A binder at this site has to cover hydrophobic side chains on a set of β-strands while accommodating the charged residues and backbone hydrogen-bonding groups that lie among them. The target is a histone acetyltransferase Rv0428c-like SH3 domain-containing protein from Microbacteriaceae, possibly one domain of it, and the binder is a nanobody. All structures and outcomes below are computed from a structural model and, though plausible, have not been checked by experiment.

Target sequence: MSSAAAAAARFVTEAAIGTRVVVRRTIEGGVTDAVGYLRACGPVDCVVETKRGLVTIVLAEIVAAKEVPPPPAPRAPRHPFAD

Starting nanobody: DVQLVESGGGLVQAGGSLRLSCAASGFTFRDYVMYWGRQAPGKGREWVSFIMSYSTTAAYASSVKGRFTISRDNAKNTLYLQMNNLKPEDTALYYCAKLGTTPDEIGGSWGQGTQVTVSS

Structure prediction before any mutation:
Amino acid sequence: MSSAAAAAARFVTEAAIGTRVVVRRTIEGGVTDAVGYLRACGPVDCVVETKRGLVTIVLAEIVAAKEVPPPPAPRAPRHPFAD
Amino acid sequence: DVQLVESGGGLVQAGGSLRLSCAASGFTFRDYVMYWGRQAPGKGREWVSFIMSYSTTAAYASSVKGRFTISRDNAKNTLYLQMNNLKPEDTALYYCAKLGTTPDEIGGSWGQGTQVTVSS
């Protein structure tokens, strides 16, 4: 359990900037996920750009992380869908 | 209560420079990723730059990279943005925030912002 969390934090610190990731972290009462693009990683936290904005993730709170593929492109009508 | 007060905006000609400041209080400034955002008239909000806690690592939006430099002084609880080679496209209300831990959380408060107007 502790070794899996350590591996997840290492993944985040070693991933190339711009990698699309999912990062699961502890919160009071459970866990939550952030999905988006890794924009920076410092010694104690990292920043992920999600579709709702930038978030800080404390490395010590990470319980799982992995690279994810980009979202599938929608079929384009004449007018693009809003996200 | 978190308080963020931006200053240093003004009217400047294209090619000029400004230095923005953000005075922070009500939280342990050194522990947070801090950032500058901006909003131009008729446009959505965009992030401009952020600086990590406990390091000098910073990131920049592509439109400002090479022209703007973010910095922080943890002893003074102050965030800075040095803006060089300003362009009319940089005209916006500039604001700072501490970066939150959820996508829709920016630390609960924004300053009023400081207006930057770049004339051609």

Numbering is sequential along each chain and follows no antibody scheme. At the start, binder V33 in CDR1, W47 in the framework, and F50 and M52 in CDR2 together cover target R39, A40, D45, V47 and L54. In CDR3, L99 rests on target V47, L54 and V55, and the backbones of G100 and T101 hydrogen-bond to target T56 and R25, respectively. Binder P103 lies against target R52 and V55, and binder D104 forms a salt bridge with that arginine. Each mutant is made from and compared with the current lead, initially this design.

The mutant carrying M52N in CDR2 and G107V in CDR3 is a much poorer predicted binder. Binder M52 lies on target A40, D45 and V47, whereas G107 has no lasting contact, and the mutant cannot be placed reliably on the target. Putting a polar amide against a largely hydrophobic patch is a plausible cause, but the valine could also disturb CDR3, and the two effects are not separated.

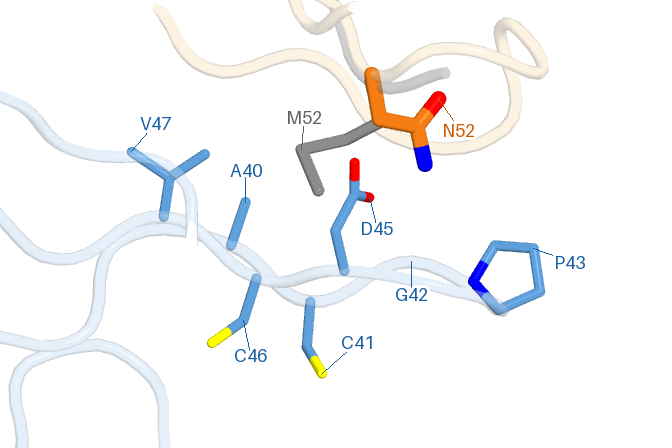
M52N is overlaid on the earlier design's pose, with the old side chain in gray, the new one in orange, and target residues including A40, D45 and V47 in blue. Dashes in these pictures mark polar contacts in a single prediction; the text goes by what most predictions agree on, which may be fewer bonds.

The single edit M52L is predicted to boost binding, and this mutant becomes the current lead. Leucine keeps the contact with target A40 and exchanges D45 and V47 for C41, while binder V33 gains a contact with target T56. Leucine is hydrophobic like methionine but branched and less flexible, so it may fit this surface with less loss of freedom.

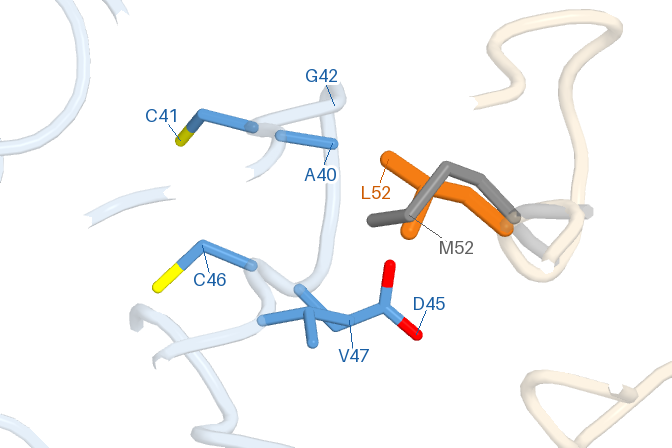
M52L is shown with target A40, C41, D45 and V47.

Further along CDR2, Y54N is expected to enhance affinity and is carried forward. The tyrosine lies against target V44, and the asparagine meets P43 in the same target loop instead. Binder L52 now reaches target D45, while V33 loses target T56. A smaller, polar side chain may let CDR2 settle more comfortably beside this loop.

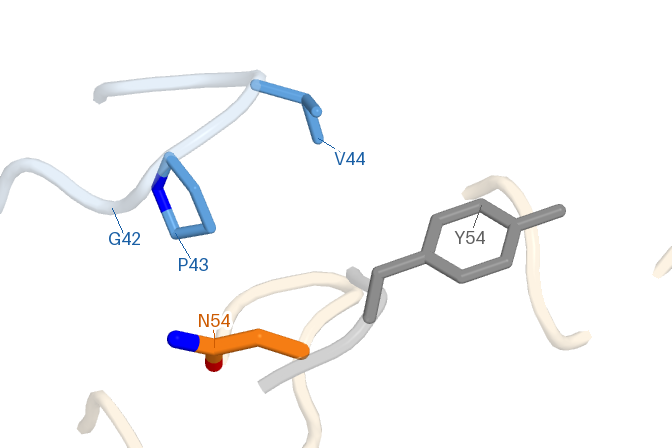
Y54N appears beside target G42, P43 and V44.

With S53H, also in CDR2, the nanobody is a far poorer predicted binder. The serine hydrogen-bonds to target D45, and with histidine no dependable binding arrangement emerges. A short hydroxyl side chain is a good partner for a nearby carboxylate, and the imidazole ring probably cannot reproduce that geometry in the space available.

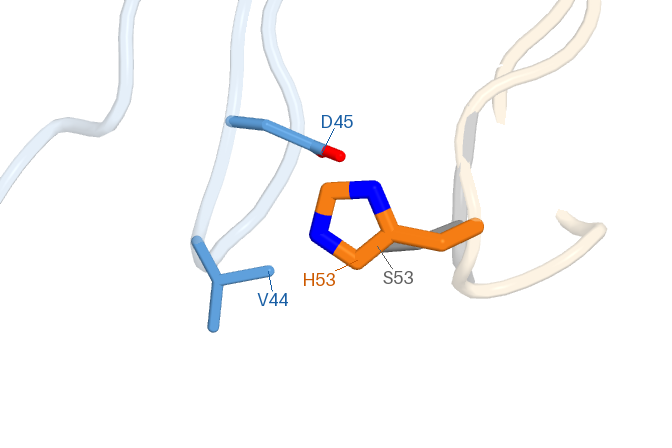
S53H is laid onto the earlier design's pose near target V44 and D45.

The CDR2 edit N54V is predicted to diminish binding, so asparagine stays. Valine retains the contact with target P43 and adds V44, but binder L52 loses target D45. Both tyrosine and valine at this position touch V44 and leave L52 without that contact, which suggests that extra hydrophobic packing on the target loop is worth less than the seating of CDR2 as a whole.

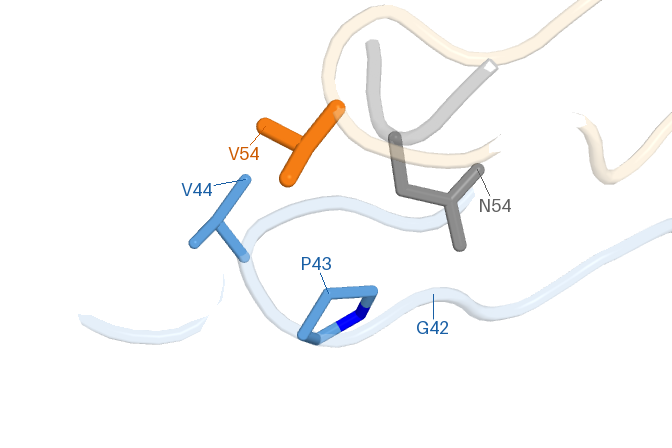
N54V is shown with target G42, P43 and V44.

In CDR3, G100R is expected to reduce affinity sharply. The backbone hydrogen bond from this position to target T56 survives, and binder V33 regains its contact with that threonine. However, binder L99 loses its own backbone hydrogen bond to T56, P103 leaves target R52, and L52 leaves target D45. A long, positive side chain near a target arginine may unsettle the surrounding interface through bulk, repulsion or both.

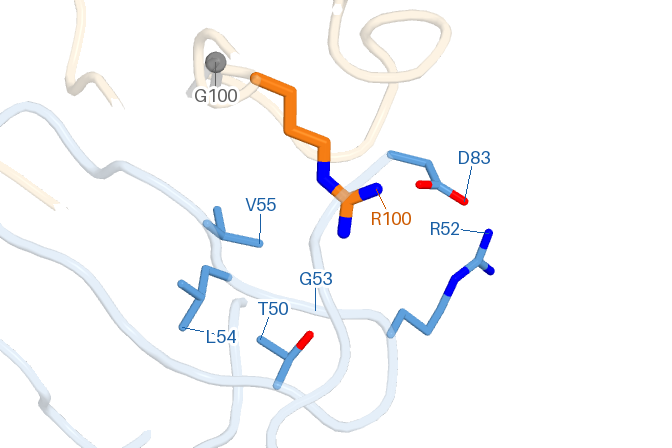
G100R is drawn among target T50, R52, G53, L54, V55 and D83.

Introducing L52D into CDR2 gives a much poorer predicted binder. The leucine covers target A40, C41 and D45, whereas the aspartate mutant has no well-defined placement. A carboxylate here would have to shed water against nonpolar groups while approaching the like charge of D45, and both are likely to be costly.

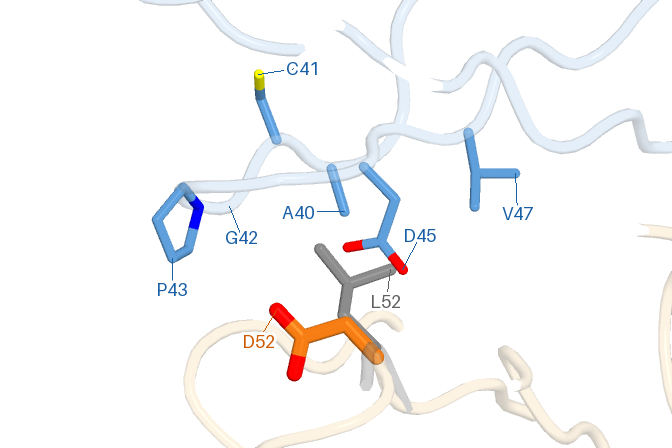
L52D is superimposed on the earlier design's pose beside target A40, C41, D45 and V47.

Together, S53N in CDR2 and D104L in CDR3 are predicted to diminish binding greatly. In the current lead, S53 hydrogen-bonds to target D45, and D104 now only grazes target R52, G53 and L54. The mutant's position on the target is too uncertain for new contacts to be assigned. Loss of the serine hydroxyl would fit the S53H result, although removing a negative charge near target R52 may also contribute.

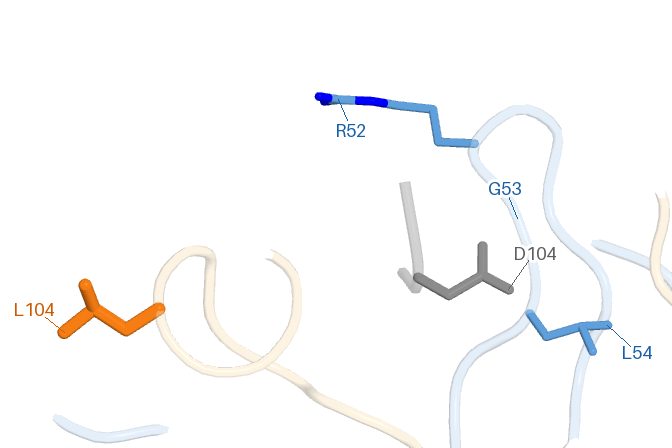
D104L is overlaid on the earlier design's pose with target R52, G53 and L54.

The mutant combining F50V in CDR2 with D104E in CDR3 is a better predicted binder, and both edits enter the current lead. The phenylalanine spans target R39, A40, V47 and L54, while valine just brushes the latter two. The glutamate has no persistent contact in this model, where aspartate had only marginal ones. Elsewhere, binder V33 gains target T56 and binder W47 gains target R39. Removing the bulky ring may allow its neighbors to approach more closely, but neither edit can be credited alone.

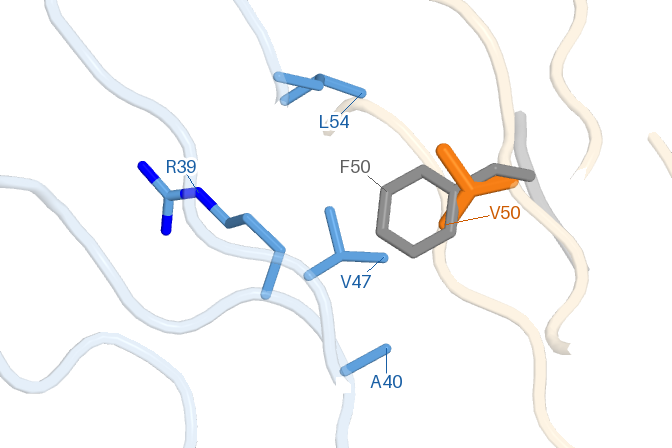
F50V is shown against target R39, A40, V47 and L54.

Pairing F29V in CDR1 with P103S in CDR3 is expected to reduce affinity substantially. Position 29 does not engage the target with either side chain. The proline rests on target R52 and V55, and serine keeps neither contact. Binder L52 also loses target D45, N54 loses target P43, and L99 loses its hydrogen bond to target T56. Proline may supply both packing and loop rigidity, though shrinking F29 could independently disturb the nanobody's own structure.

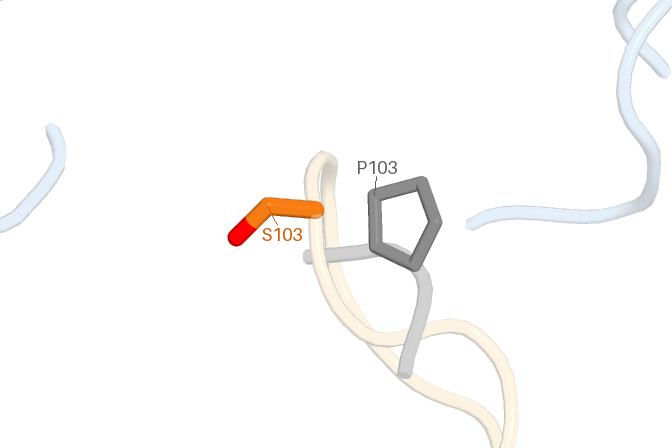
P103S is shown with the old binder laid onto the new pose and no target residue close enough to draw.

The CDR3 edit G108N leaves predicted binding essentially unchanged and is not retained. Neither glycine nor asparagine makes a sustained contact with the target, which is consistent with a position that can accept a small polar side chain without affecting the interface.

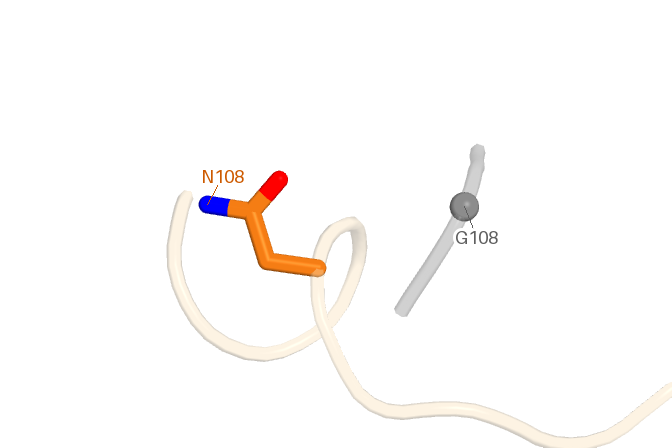
G108N appears with the old binder overlaid on the new pose and no target residue within drawing range.

A tryptophan in CDR2, T57W, makes the nanobody a far poorer predicted binder. The threonine skims target A40, C41 and G42, but the much larger indole finds no stable contact, and the nanobody shifts. Binder V50 gains target L54, while V33 and L52 both lose target D45 and L99 loses target V55. The ring probably does not fit at this edge of the interface in the original orientation.

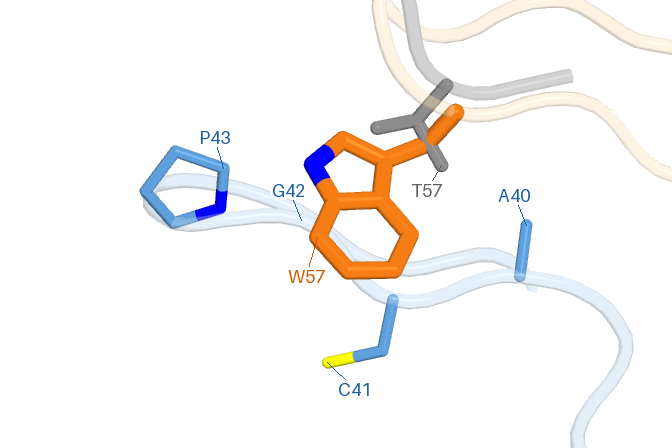
T57W is drawn with target A40, C41, G42 and P43.

The CDR3 edits L99I and T101D are jointly predicted to diminish binding severely. Binder L99 covers target V47, L54 and V55 and hydrogen-bonds through its backbone to target T56, while the T101 backbone bonds to target R25. No credible complex emerges for the mutant. Isoleucine branches closer to the backbone than leucine, and aspartate adds a charge, so either could distort this closely engaged segment.

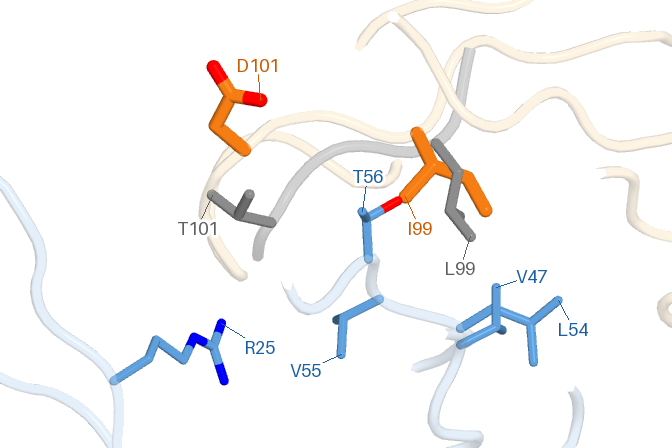
L99I and T101D are laid onto the earlier design's pose among target R25, V47, L54, V55 and T56.

Back in CDR2, L52S is expected to reduce affinity greatly. The leucine's contacts with target A40, C41 and D45 disappear, and the nanobody adopts a different orientation in which the serine touches target L54. Because serine is neutral, charge repulsion cannot explain every loss at binder position 52. The position appears to need hydrophobic bulk.

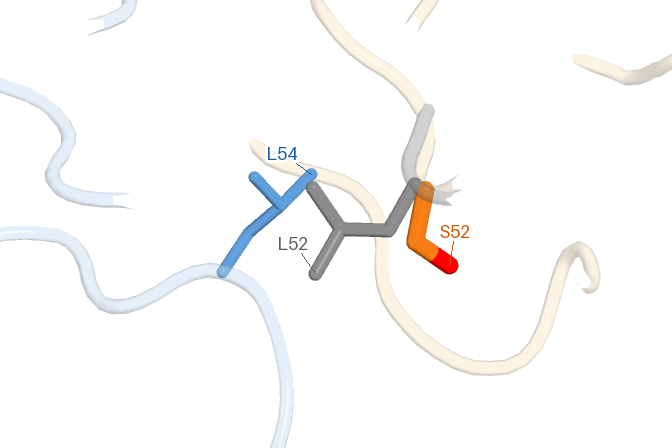
L52S is shown beside target L54, with the old binder laid onto the new pose.

The mutant with I106L and G107S, adjacent edits in CDR3, is a better predicted binder and takes over as the current lead. Neither position holds a contact with the target before or after the change, so direct contacts do not explain the gain. An effect on loop conformation is possible, from either edit or both.

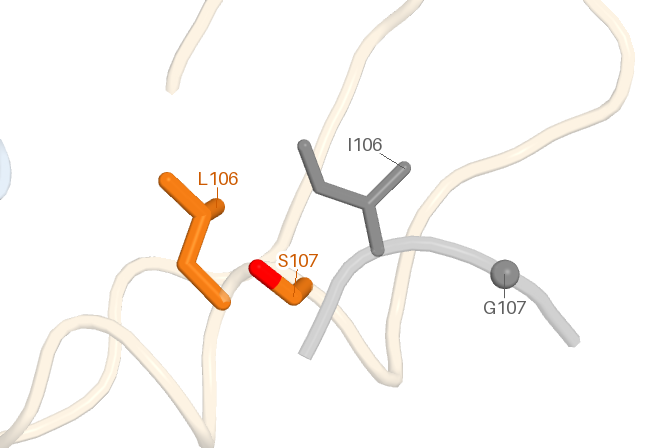
I106L and G107S appear with the old binder superimposed on the new pose and no target residue near enough to draw.

The CDR2 edit S53Y is predicted to diminish binding markedly. In the current lead, the serine makes both backbone and side-chain hydrogen bonds to target D45. Tyrosine replaces these with packing against target V44 and D45, and the nanobody moves, separating binder V33 from target D45 and V47, and binder Y35 from target L54. As with histidine, a ring seems unable to substitute for a small, well-placed hydroxyl.

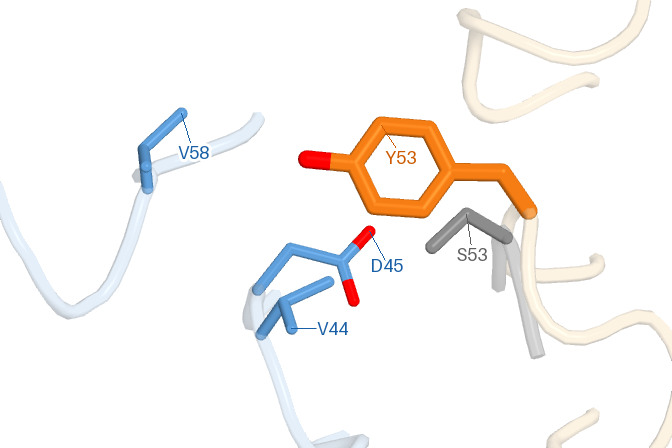
S53Y is shown with target V44, D45 and V58.

Combining A59E in CDR2 with G100Y in CDR3 yields a much poorer predicted binder. The alanine lies against target R39, and the glycine pairs with the backbone of target T56. The mutant has no trustworthy placement, so there is no evidence for the salt bridge that glutamate might offer R39. A bulky replacement for glycine is suspect in light of G100R, but the share due to A59E is unknown.

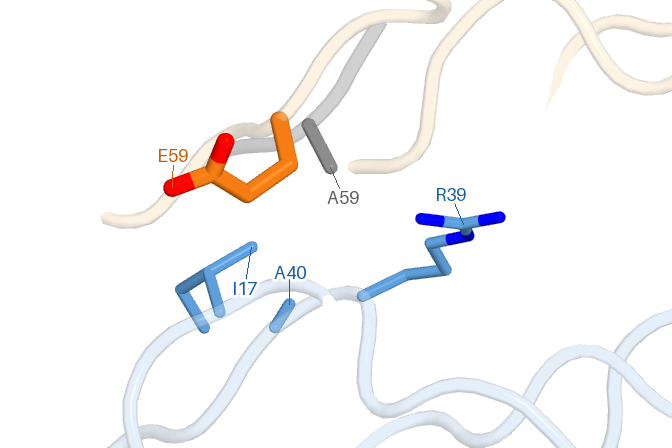
A59E is drawn near target I17, R39 and A40.

On its own, G100D in CDR3 is expected to reduce affinity by a wide margin. The backbone hydrogen bond to target T56 again persists, but binder Y35 loses target L54, and the salt bridge that E104 makes with target R52 in the current lead is broken. Since side chains of opposite charge both fare badly, the likely requirement is glycine's small size or backbone freedom.

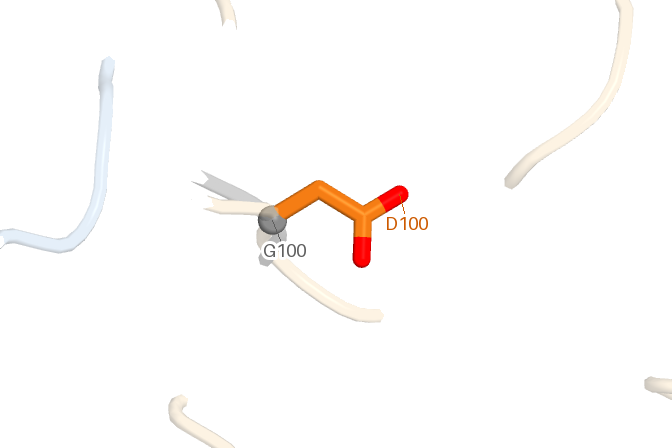
G100D is shown with no target residue close enough to draw.

The edits V50F and E104D, which restore starting residues in CDR2 and CDR3, are predicted to diminish binding strongly. Valine touches only target V47, whereas phenylalanine again spreads over R39, A40, V47 and L54. At the same time, binder Y35 loses target L54, A59 loses target R39, and the glutamate's salt bridge to target R52 dwindles to a glancing contact with aspartate. The ring may displace its neighbors, and the shorter acid may reach the arginine less well. The result agrees with the earlier comparison of this pair, again without separating the edits.

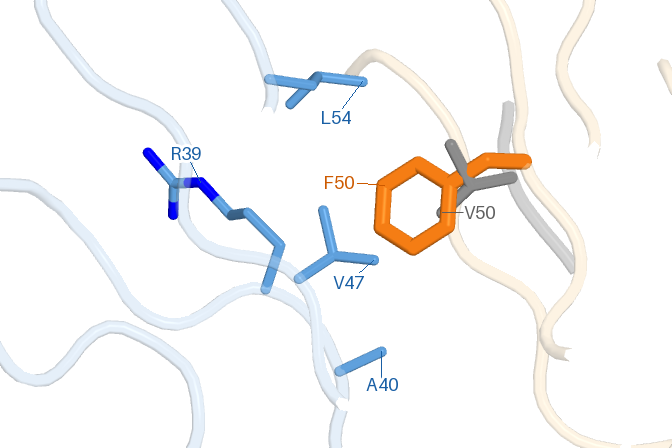
V50F appears against target R39, A40, V47 and L54.

The best design overall carries F50V, M52L, Y54N, D104E, I106L and G107S. It is a far better predicted binder than the starting nanobody, and its interface is modelled with confidence.

Final nanobody: DVQLVESGGGLVQAGGSLRLSCAASGFTFRDYVMYWGRQAPGKGREWVSVILSNSTTAAYASSVKGRFTISRDNAKNTLYLQMNNLKPEDTALYYCAKLGTTPEELSGSWGQGTQVTVSS

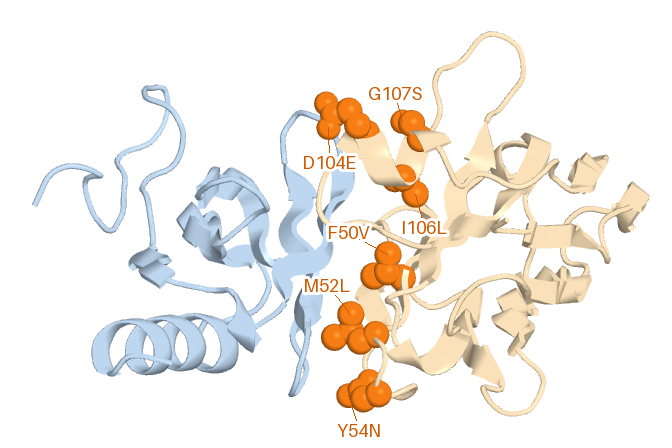
The whole final complex is shown with the target in pale blue, the binder in pale orange, and side chains that differ from the start as orange spheres.

For this target, the predictions favor a close fit of modestly sized side chains in CDR2. Binder position 52 needs a hydrophobic residue over target A40, C41 and D45, with leucine the best of those tried. Position 53 favors serine, which hydrogen-bonds to target D45, and position 54 favors asparagine beside target P43. Valine at position 50, tested only together with glutamate at 104, appears to leave room for binder V33, Y35, W47 and A59 to cover the surface around target R39, V47 and L54, with W47 also hydrogen-bonding to target E49.

In CDR3, the predictions favor keeping L99 on target V47, L54 and V55, glycine at position 100, and the backbone hydrogen bonds from binder residues 99 to 101 to target T56 and R25. Binder P103 and E104 meet target R52 through packing and charge, respectively, and the L106 and S107 pair seems to help indirectly. Of these CDR3 preferences, only the glycine is established by single edits. The changes to avoid are small polar or acidic residues at binder position 52, larger residues at 53 or 100, and a bulky ring at 57. More generally, the predictions disfavor a side chain that gains contacts of its own at the expense of its neighbors' packing and hydrogen bonds.